Antibody edits against a Nocardia cupin domain-containing protein

The site on this cupin domain-containing protein from Nocardia posed a problem of mixed chemistry. Its helices and loops placed hydrophobic side chains beside acidic ones, so an antibody Fv had to cover nonpolar surface without leaving charged groups cut off from water or a partner. All structures and outcomes here were computed from models of the complex, and none was measured.

Target sequence: MSDSSDTQDNEAGSPGPAPTGQGTRADFRIFTGEPVVDLMQIMDFPGYPEEVVNSIPPDEFARMAGGALTEVVFCQNDPDGYSLVKVSLAADVILPAHTHNVDCLYYVIAGRLHLGRRCLGPGAGFYVPRGARYGYRAGPDGVTVLEFRHATSFDIDVTDKRPSTWNDLREAARKHDGWPGFFETAGYRNTSIEPDH

Starting Fv: VH: EVQLVESGGGLVQPGGSLRLSCAASGFTAPLDYFHWVRQAPGKGLEWVARIQKHSGLTRYADSVKGRFTISADTSKNTAYLQMNSLRAEDTAVYYCAKSYGGILEHTLPVWGQGTLVTVSS VL: DIQMTQSPSSLSASVGDRVTITCRASQDLIKHNKNELAWYQQKPGKAPKLLIYWASRLYSGVPSRFSGSGSGTDFTLTISSLQPEDFATYYCQQALSDLLTFGQGTKVEIK

This is the structural model for those sequences.
Amino acid sequence: MSDSSDTQDNEAGSPGPAPTGQGTRADFRIFTGEPVVDLMQIMDFPGYPEEVVNSIPPDEFARMAGGALTEVVFCQNDPDGYSLVKVSLAADVILPAHTHNVDCLYYVIAGRLHLGRRCLGPGAGFYVPRGARYGYRAGPDGVTVLEFRHATSFDIDVTDKRPSTWNDLREAARKHDGWPGFFETAGYRNTSIEPDH
Amino acid sequence: EVQLVESGGGLVQPGGSLRLSCAASGFTAPLDYFHWVRQAPGKGLEWVARIQKHSGLTRYADSVKGRFTISADTSKNTAYLQMNSLRAEDTAVYYCAKSYGGILEHTLPVWGQGTLVTVSS
Amino acid sequence: DIQMTQSPSSLSASVGDRVTITCRASQDLIKHNKNELAWYQQKPGKAPKLLIYWASRLYSGVPSRFSGSGSGTDFTLTISSLQPEDFATYYCQQALSDLLTFGQGTKVEIK
Repeated sequence: MSDSSDTQDNEAGSPGPAPTGQGTRADFRIFTGEPVVDLMQIMDFPGYPEEVVNSIPPDEFARMAGGALTEVVFCQNDPDGYSLVKVSLAADVILPAHTHNVDCLYYVIAGRLHLGRRCLGPGAGFYVPRGARYGYRAGPDGVTVLEFRHATSFDIDVTDKRPSTWNDLREAARKHDGWPGFFETAGYRNTSIEPDH
Repeated sequence: EVQLVESGGGLVQPGGSLRLSCAASGFTAPLDYFHWVRQAPGKGLEWVARIQKHSGLTRYADSVKGRFTISADTSKNTAYLQMNSLRAEDTAVYYCAKSYGGILEHTLPVWGQGTLVTVSS
Repeated sequence: DIQMTQSPSSLSASVGDRVTITCRASQDLIKHNKNELAWYQQKPGKAPKLLIYWASRLYSGVPSRFSGSGSGTDFTLTISSLQPEDFATYYCQQALSDLLTFGQGTKVEIK
């Protein structure tokens, strides 16, 4: 029988820095689509390949970043806990090939993505084991993907050095003028639960 | 080209409050950070606070924790610094600066021209 | 907090001189094979301008007479042939921590 406690005024994870690794116990929690922690507090990102960094000016990198929004919407304060990340990619954004050091389960909730020659829409998903190299491309209307991990700390290792990948991403950013307005709609789509005051 | 324009500086009594604004023009990425950096007369640079534009997540220098609040209005591409319980040592030129999200997150390639805050009775 | 110490606190030099400024960090600034160290120039009454990032990479639009070197905890900014417009105060800044800290500055005066 599930716990009869139906509300807790708790945020997913602790406010502030990354989980300490000394969790005491799990509590029932409700969370919203609001970010609860800075992704860079829980994700180790060693940067892009040297070849890529040397070929693309930092301001062009920033323009390309305007098409990707990554939000940690749930994160337990336990190193063996769960995290849930919502990734929204704007039209034609390319997620370059990369790996993670943890297993990742992906679920599309809006738009579509192209994973190789396969096109995945809402209700479809895929699993990527730790160390497996993958990437995908957002469709012409973008994509929103939930990323489930049984981990509250992990990495991303961007391995894509192909000029074609990066040139296509730069061209998408130019074509869409850096996707103005994308973050205004992407960041608030799933706030159907109103928190107590 | 991105430009940052600060406003809201002025003279204020100790214990008073003041709100600074930093309006960005040109493209800023949603994952970029706005920063406040201050410089007391004749002194060096002191970082004060940052906020990631989209997420609203913040960091503060110990010298201002509990007294200053950084915020952002993404629809206006504007960051704010609410300064409460002001002290004489808060007297400085306050610069708005921007770092790029995803690369060089803690390096400041873009700066405004600053706004002077004077805390004096 | 990561403390940044610059030397000298000030110097005077003639146009055409080679100028060297040093910066020492209280801890190793290497993260993911990058030295997280930046250099800024600040002219009187003006905002700072980024010169160098990752210890040695020139930022866009910065004259090639500026160069950065060093690794780990010890870093150097060099101006190979000082120009009249290089009269300024120079700051190093560690970019390793999200609690940014600057050196105290080095004032360069032109004779």

HC and LC mark the antibody's heavy and light chains, and residues with neither label belong to the target. Numbering runs sequentially along each chain. Each mutant was compared with the parent, the best design up to that point.

Phenylalanine in place of HC Arg50, in CDR-H2, left predicted affinity about the same. The arginine had formed a salt bridge with Asp38, whereas the ring found no lasting partner. The pose shifted, HC Tyr33 and HC Leu57 also lost Asp38, and HC Leu31 left Phe183. The contacts did not explain why these losses cost so little. The parent was kept.

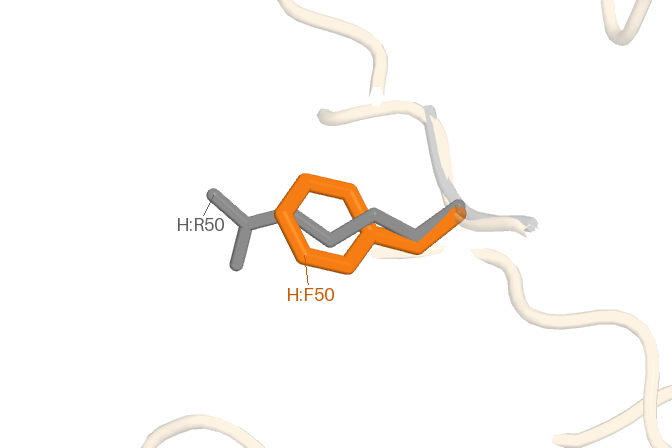
Phenylalanine (orange) in place of HC Arg50 (gray), with the old binder laid onto the new pose and no target residue (blue in other close-ups) near enough to be drawn. Each close-up shows one of several predicted models, with close polar atoms joined by dashes; the text follows the consensus of the predictions, so the two can differ.

Isoleucine in place of LC Lys34, in CDR-L1, had a neutral predicted effect and was not retained. The salt bridge to Glu50 disappeared and the pose moved. HC Tyr33 and LC His32 lost their hydrogen bonds to the target, while HC Ile103 gained contact with Pro58. This charge pair appeared dispensable.

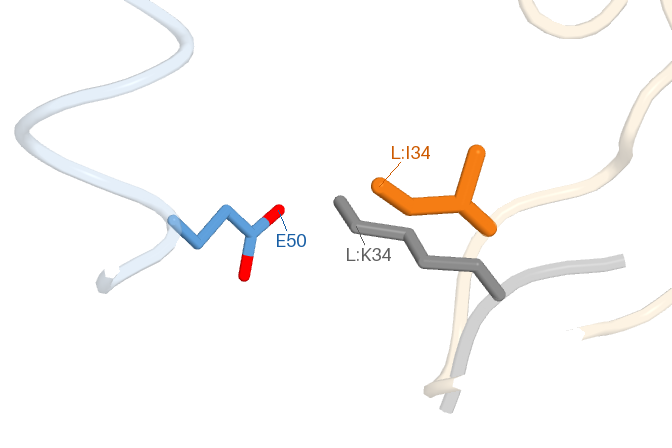
Isoleucine in place of LC Lys34, shown with Glu50.

With glutamine in place of HC Leu31, in CDR-H1, predicted affinity rose. Leucine had rested against Phe183, whereas the amide hydrogen-bonded to the backbone of Ala65. Nearby, HC Phe27 gained Ala62, HC Pro30 reached Leu69, and HC Lys53 formed a salt bridge with Glu184. A polar side chain able to engage the backbone may have seated the loop better. This mutant became the parent.

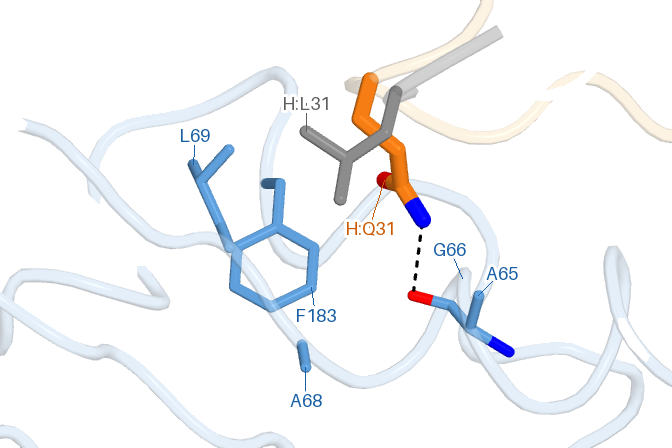
Glutamine in place of HC Leu31, shown with Ala65, Leu69 and Phe183.

Phenylalanine in place of HC Leu57, in CDR-H2, was expected to enhance affinity. Leucine had covered Val37 and Asp38, and the ring extended that coverage to Pro35 and Val36. Broader contact with this largely nonpolar loop plausibly outweighed the loss of the HC Tyr33 hydrogen bond to Asp38 and of the HC Ser55 contact with Pro35. The edit was carried forward.

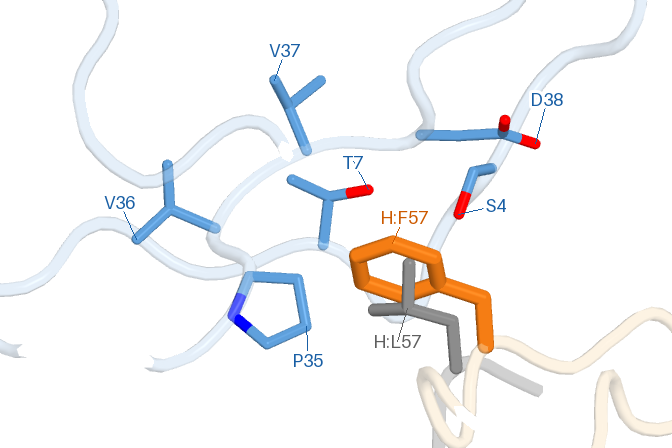
Phenylalanine in place of HC Leu57, shown with Pro35, Val36, Val37 and Asp38.

The next mutant combined methionine in place of HC Ala29, phenylalanine in place of HC Gly102 and arginine in place of LC Lys34, and predicted affinity hardly moved. Methionine settled against Ala62 and Gly66, which alanine had only grazed. In CDR-H3, where glycine had skimmed Phe45 and Tyr48, the ring met Leu39, Met40 and Phe45. Arginine preserved the bridge to Glu50. The pose shifted, and HC Gln31 moved its hydrogen bond from the backbone of Ala65 to that of Thr70. Why the added packing brought no gain was unclear, and none of the edits was kept.

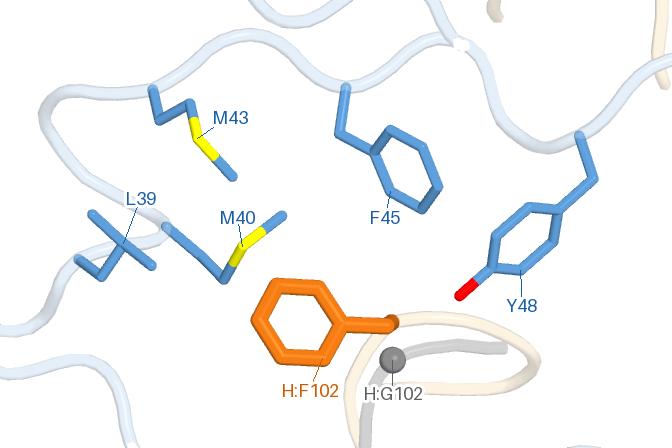
Phenylalanine in place of HC Gly102, shown with Leu39, Met40, Met43, Phe45 and Tyr48.

On its own, arginine in place of LC Lys34 made no appreciable difference to predicted affinity. Either cation paired with Glu50, and the only loss elsewhere was the packing of HC His54 against Glu71. The lysine stayed.

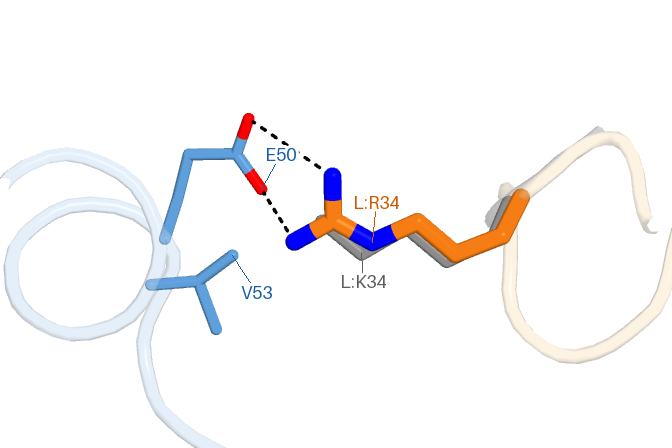
Arginine in place of LC Lys34, shown with Glu50 and Val53.

For alanine in place of HC Thr58, phenylalanine in place of HC Gly102 and phenylalanine in place of LC Tyr59, the combined predicted effect was positive. HC Phe102 lay against Leu39, Met40, Met43 and Phe45, and its backbone hydrogen-bonded to Tyr48, which HC Ile103 now touched too. The other edits removed faint contacts, those of HC Thr58 with Asp6 and of LC Tyr59 with Pro58 and Asp59. HC Gln31 left Ala65 and gained contact with Leu69. Filling the hydrophobic patch was a plausible source of the gain, but the ring was never introduced alone and had appeared in a neutral combination earlier. All three edits passed into the new parent.

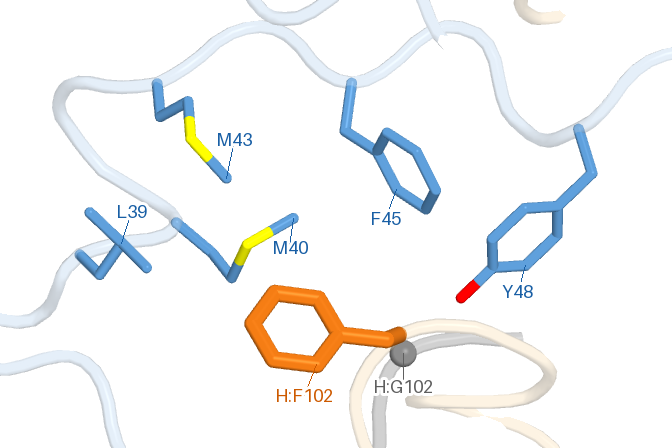
Phenylalanine in place of HC Gly102 in this mutant, shown with Leu39, Met40, Met43, Phe45 and Tyr48.

Predicted affinity held steady with tryptophan in place of HC Phe102. The indole covered the same hydrophobic residues, although the backbone hydrogen bond to Tyr48 was lost. The patch seemed to accept a larger ring without rewarding it, and phenylalanine remained.

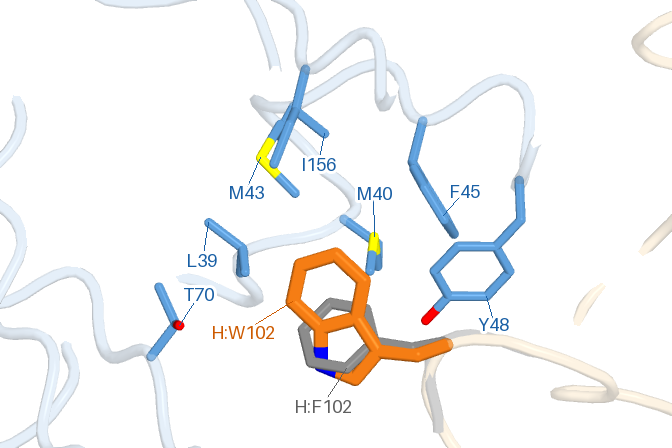
Tryptophan in place of HC Phe102, shown with Leu39, Met40, Met43, Phe45 and Tyr48.

With arginine in place of HC Phe57, asparagine in place of HC Arg59 and methionine in place of HC Phe102, predicted affinity fell sharply. HC Arg57 gave up the packing along Pro35 to Asp38 and merely brushed Asp38 and Gln41. HC Asn59 lost a marginal contact with Gln41, and HC Met102 retained only Phe45. The salt bridge from HC Arg50 to Asp38 also broke. Stripping both rings from their nonpolar patches probably mattered, although the damage could not be assigned to any single edit. The mutant was discarded.

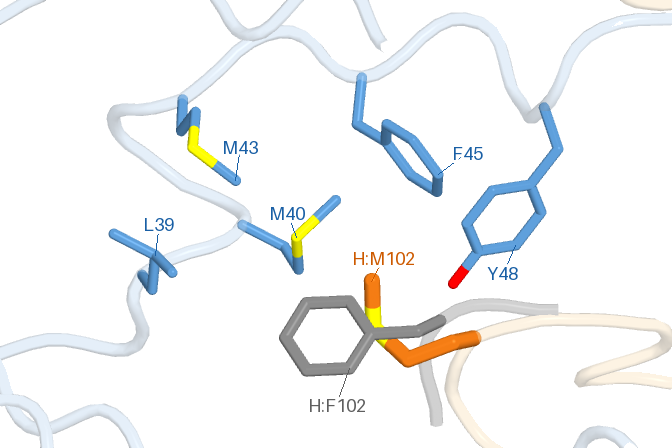
Methionine in place of HC Phe102, shown with Leu39, Met40, Met43, Phe45 and Tyr48.

Isoleucine in place of HC Phe57 was expected to leave affinity much as it was. Like the original leucine, it reached only Val37 and Asp38, while HC Tyr33 regained its hydrogen bond to Asp38 and also leaned against that residue. This recovery may have offset the smaller footprint, suggesting that a ring was not essential here. The parent was unchanged.

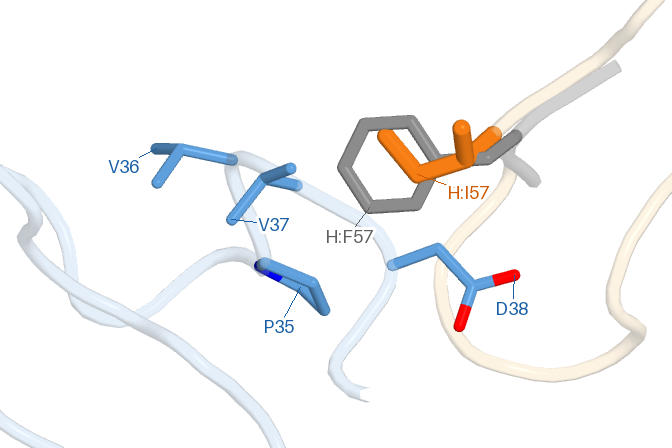
Isoleucine in place of HC Phe57, shown with Pro35, Val36, Val37 and Asp38.

Tryptophan in place of HC His54, tyrosine in place of LC His32 and glutamine in place of LC Arg57 together had a neutral predicted effect. Tryptophan kept the histidine's partners, Leu69, Glu71 and Arg189, and added Phe183 and Glu184. Tyrosine still hydrogen-bonded to Asp44 but traded a bond to the Phe45 backbone for wider packing. Glutamine lost the arginine's hydrogen bond to Asn54, and the bonds from HC Phe102 to Tyr48 and LC Ser60 to Asp59 went as well. Extra packing and lost polar contacts may have cancelled. The set was not adopted.

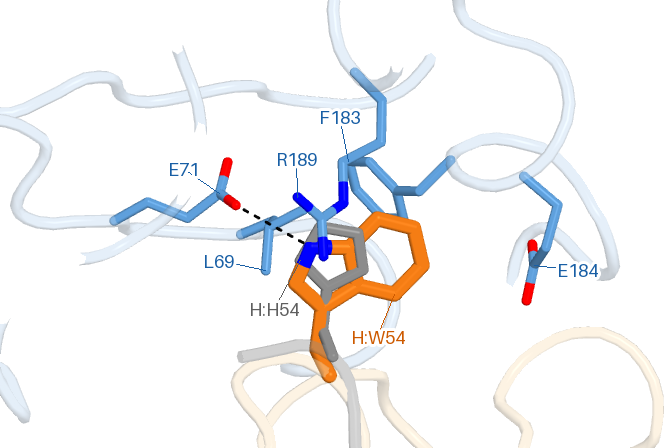
Tryptophan in place of HC His54, shown with Leu69, Glu71, Phe183, Glu184 and Arg189.

Histidine in place of LC Arg57, in CDR-L2, left predicted affinity essentially level. The hydrogen bond to Asn54 dwindled to a glancing contact with the shorter side chain, which suggested that it had contributed little. Arginine was retained.

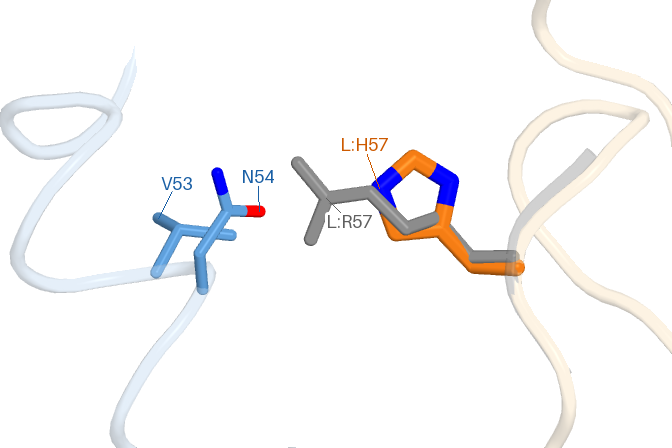
Histidine in place of LC Arg57, shown with Val53 and Asn54.

Glycine in place of HC Glu105, in CDR-H3, was expected to reduce affinity. Glutamate had lain against Met40, and glycine offered nothing in return. The losses spread along the loop: HC Tyr100 left Asp59, HC Phe102 lost its bond to Tyr48, and HC Ile103 left Pro58. HC Glu1 also came close to the like charge of Asp59. Glycine may have loosened CDR-H3, at a cost that new LC contacts with Pro46 and Pro58 did not repay. The edit was dropped.

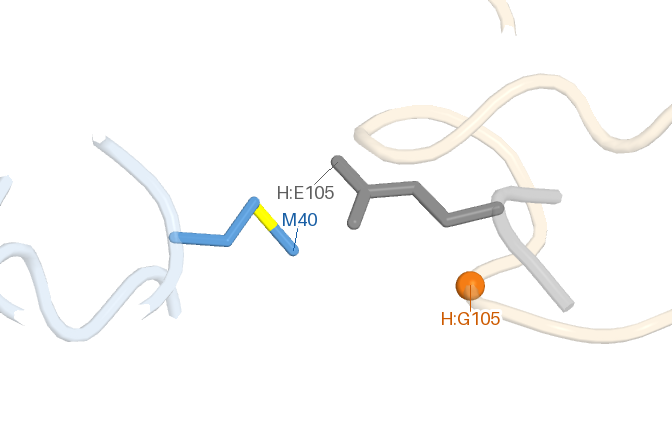
Glycine in place of HC Glu105, shown with Met40.

With leucine in place of HC Phe27, in CDR-H1, predicted affinity stayed about the same. Leucine held on to Arg63 and Gly178 but no longer reached Ala62 or Gly66, so the ring's extra reach seemed to add little. The parent stood.

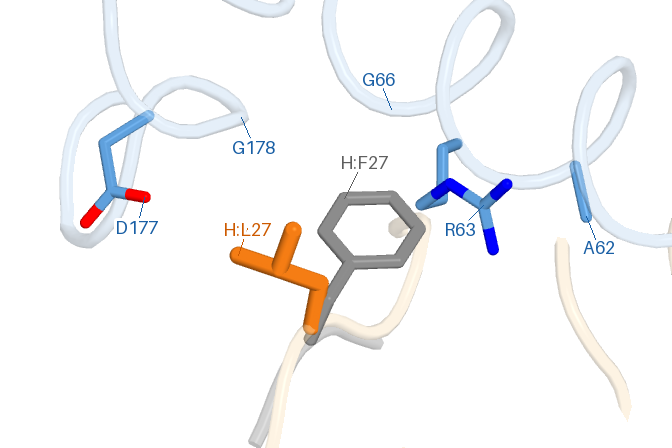
Leucine in place of HC Phe27, shown with Ala62, Arg63, Gly66 and Gly178.

The best design overall carried HC Gln31, HC Phe57, HC Ala58, HC Phe102 and LC Phe59. It was predicted to bind far better than the starting Fv, and its interface was modelled with confidence.

Final Fv: VH: EVQLVESGGGLVQPGGSLRLSCAASGFTAPQDYFHWVRQAPGKGLEWVARIQKHSGFARYADSVKGRFTISADTSKNTAYLQMNSLRAEDTAVYYCAKSYGFILEHTLPVWGQGTLVTVSS VL: DIQMTQSPSSLSASVGDRVTITCRASQDLIKHNKNELAWYQQKPGKAPKLLIYWASRLFSGVPSRFSGSGSGTDFTLTISSLQPEDFATYYCQQALSDLLTFGQGTKVEIK

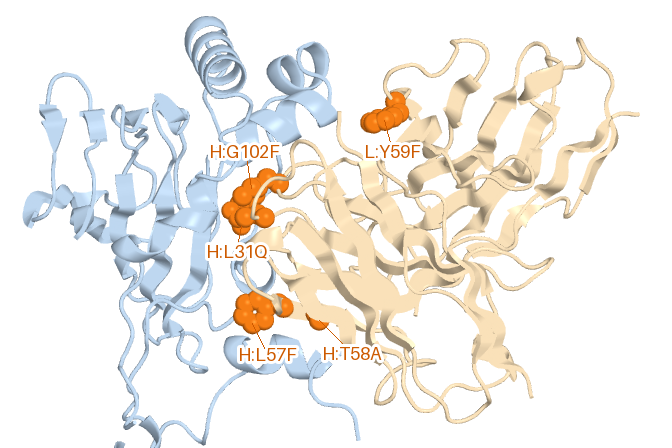
The whole final complex, with the target pale blue, the binder pale orange and the side chains that differ from the start as orange spheres.

The predictions favored an interface carried mainly by the heavy chain. They supported a hydrophobic side chain, phenylalanine or isoleucine, at HC 57 against the loop around Val37, and an aromatic ring at HC 102 over Leu39, Met40, Met43 and Phe45. At HC 31 they preferred glutamine to leucine, with its amide bonded to the target backbone, at Thr70 in the final model. Around these, HC Tyr100, HC Ile103 and HC Leu104 covered the helix at Pro58, and HC His54 hydrogen-bonded to Glu71 and Arg189. Individual salt bridges and the LC contact with Asn54 appeared negotiable, and tryptophan offered no evident advantage. The changes to avoid were glycine at HC 105 and the combined replacement of the HC 57 and HC 102 rings with charged or flexible side chains, tested alongside asparagine at HC 59.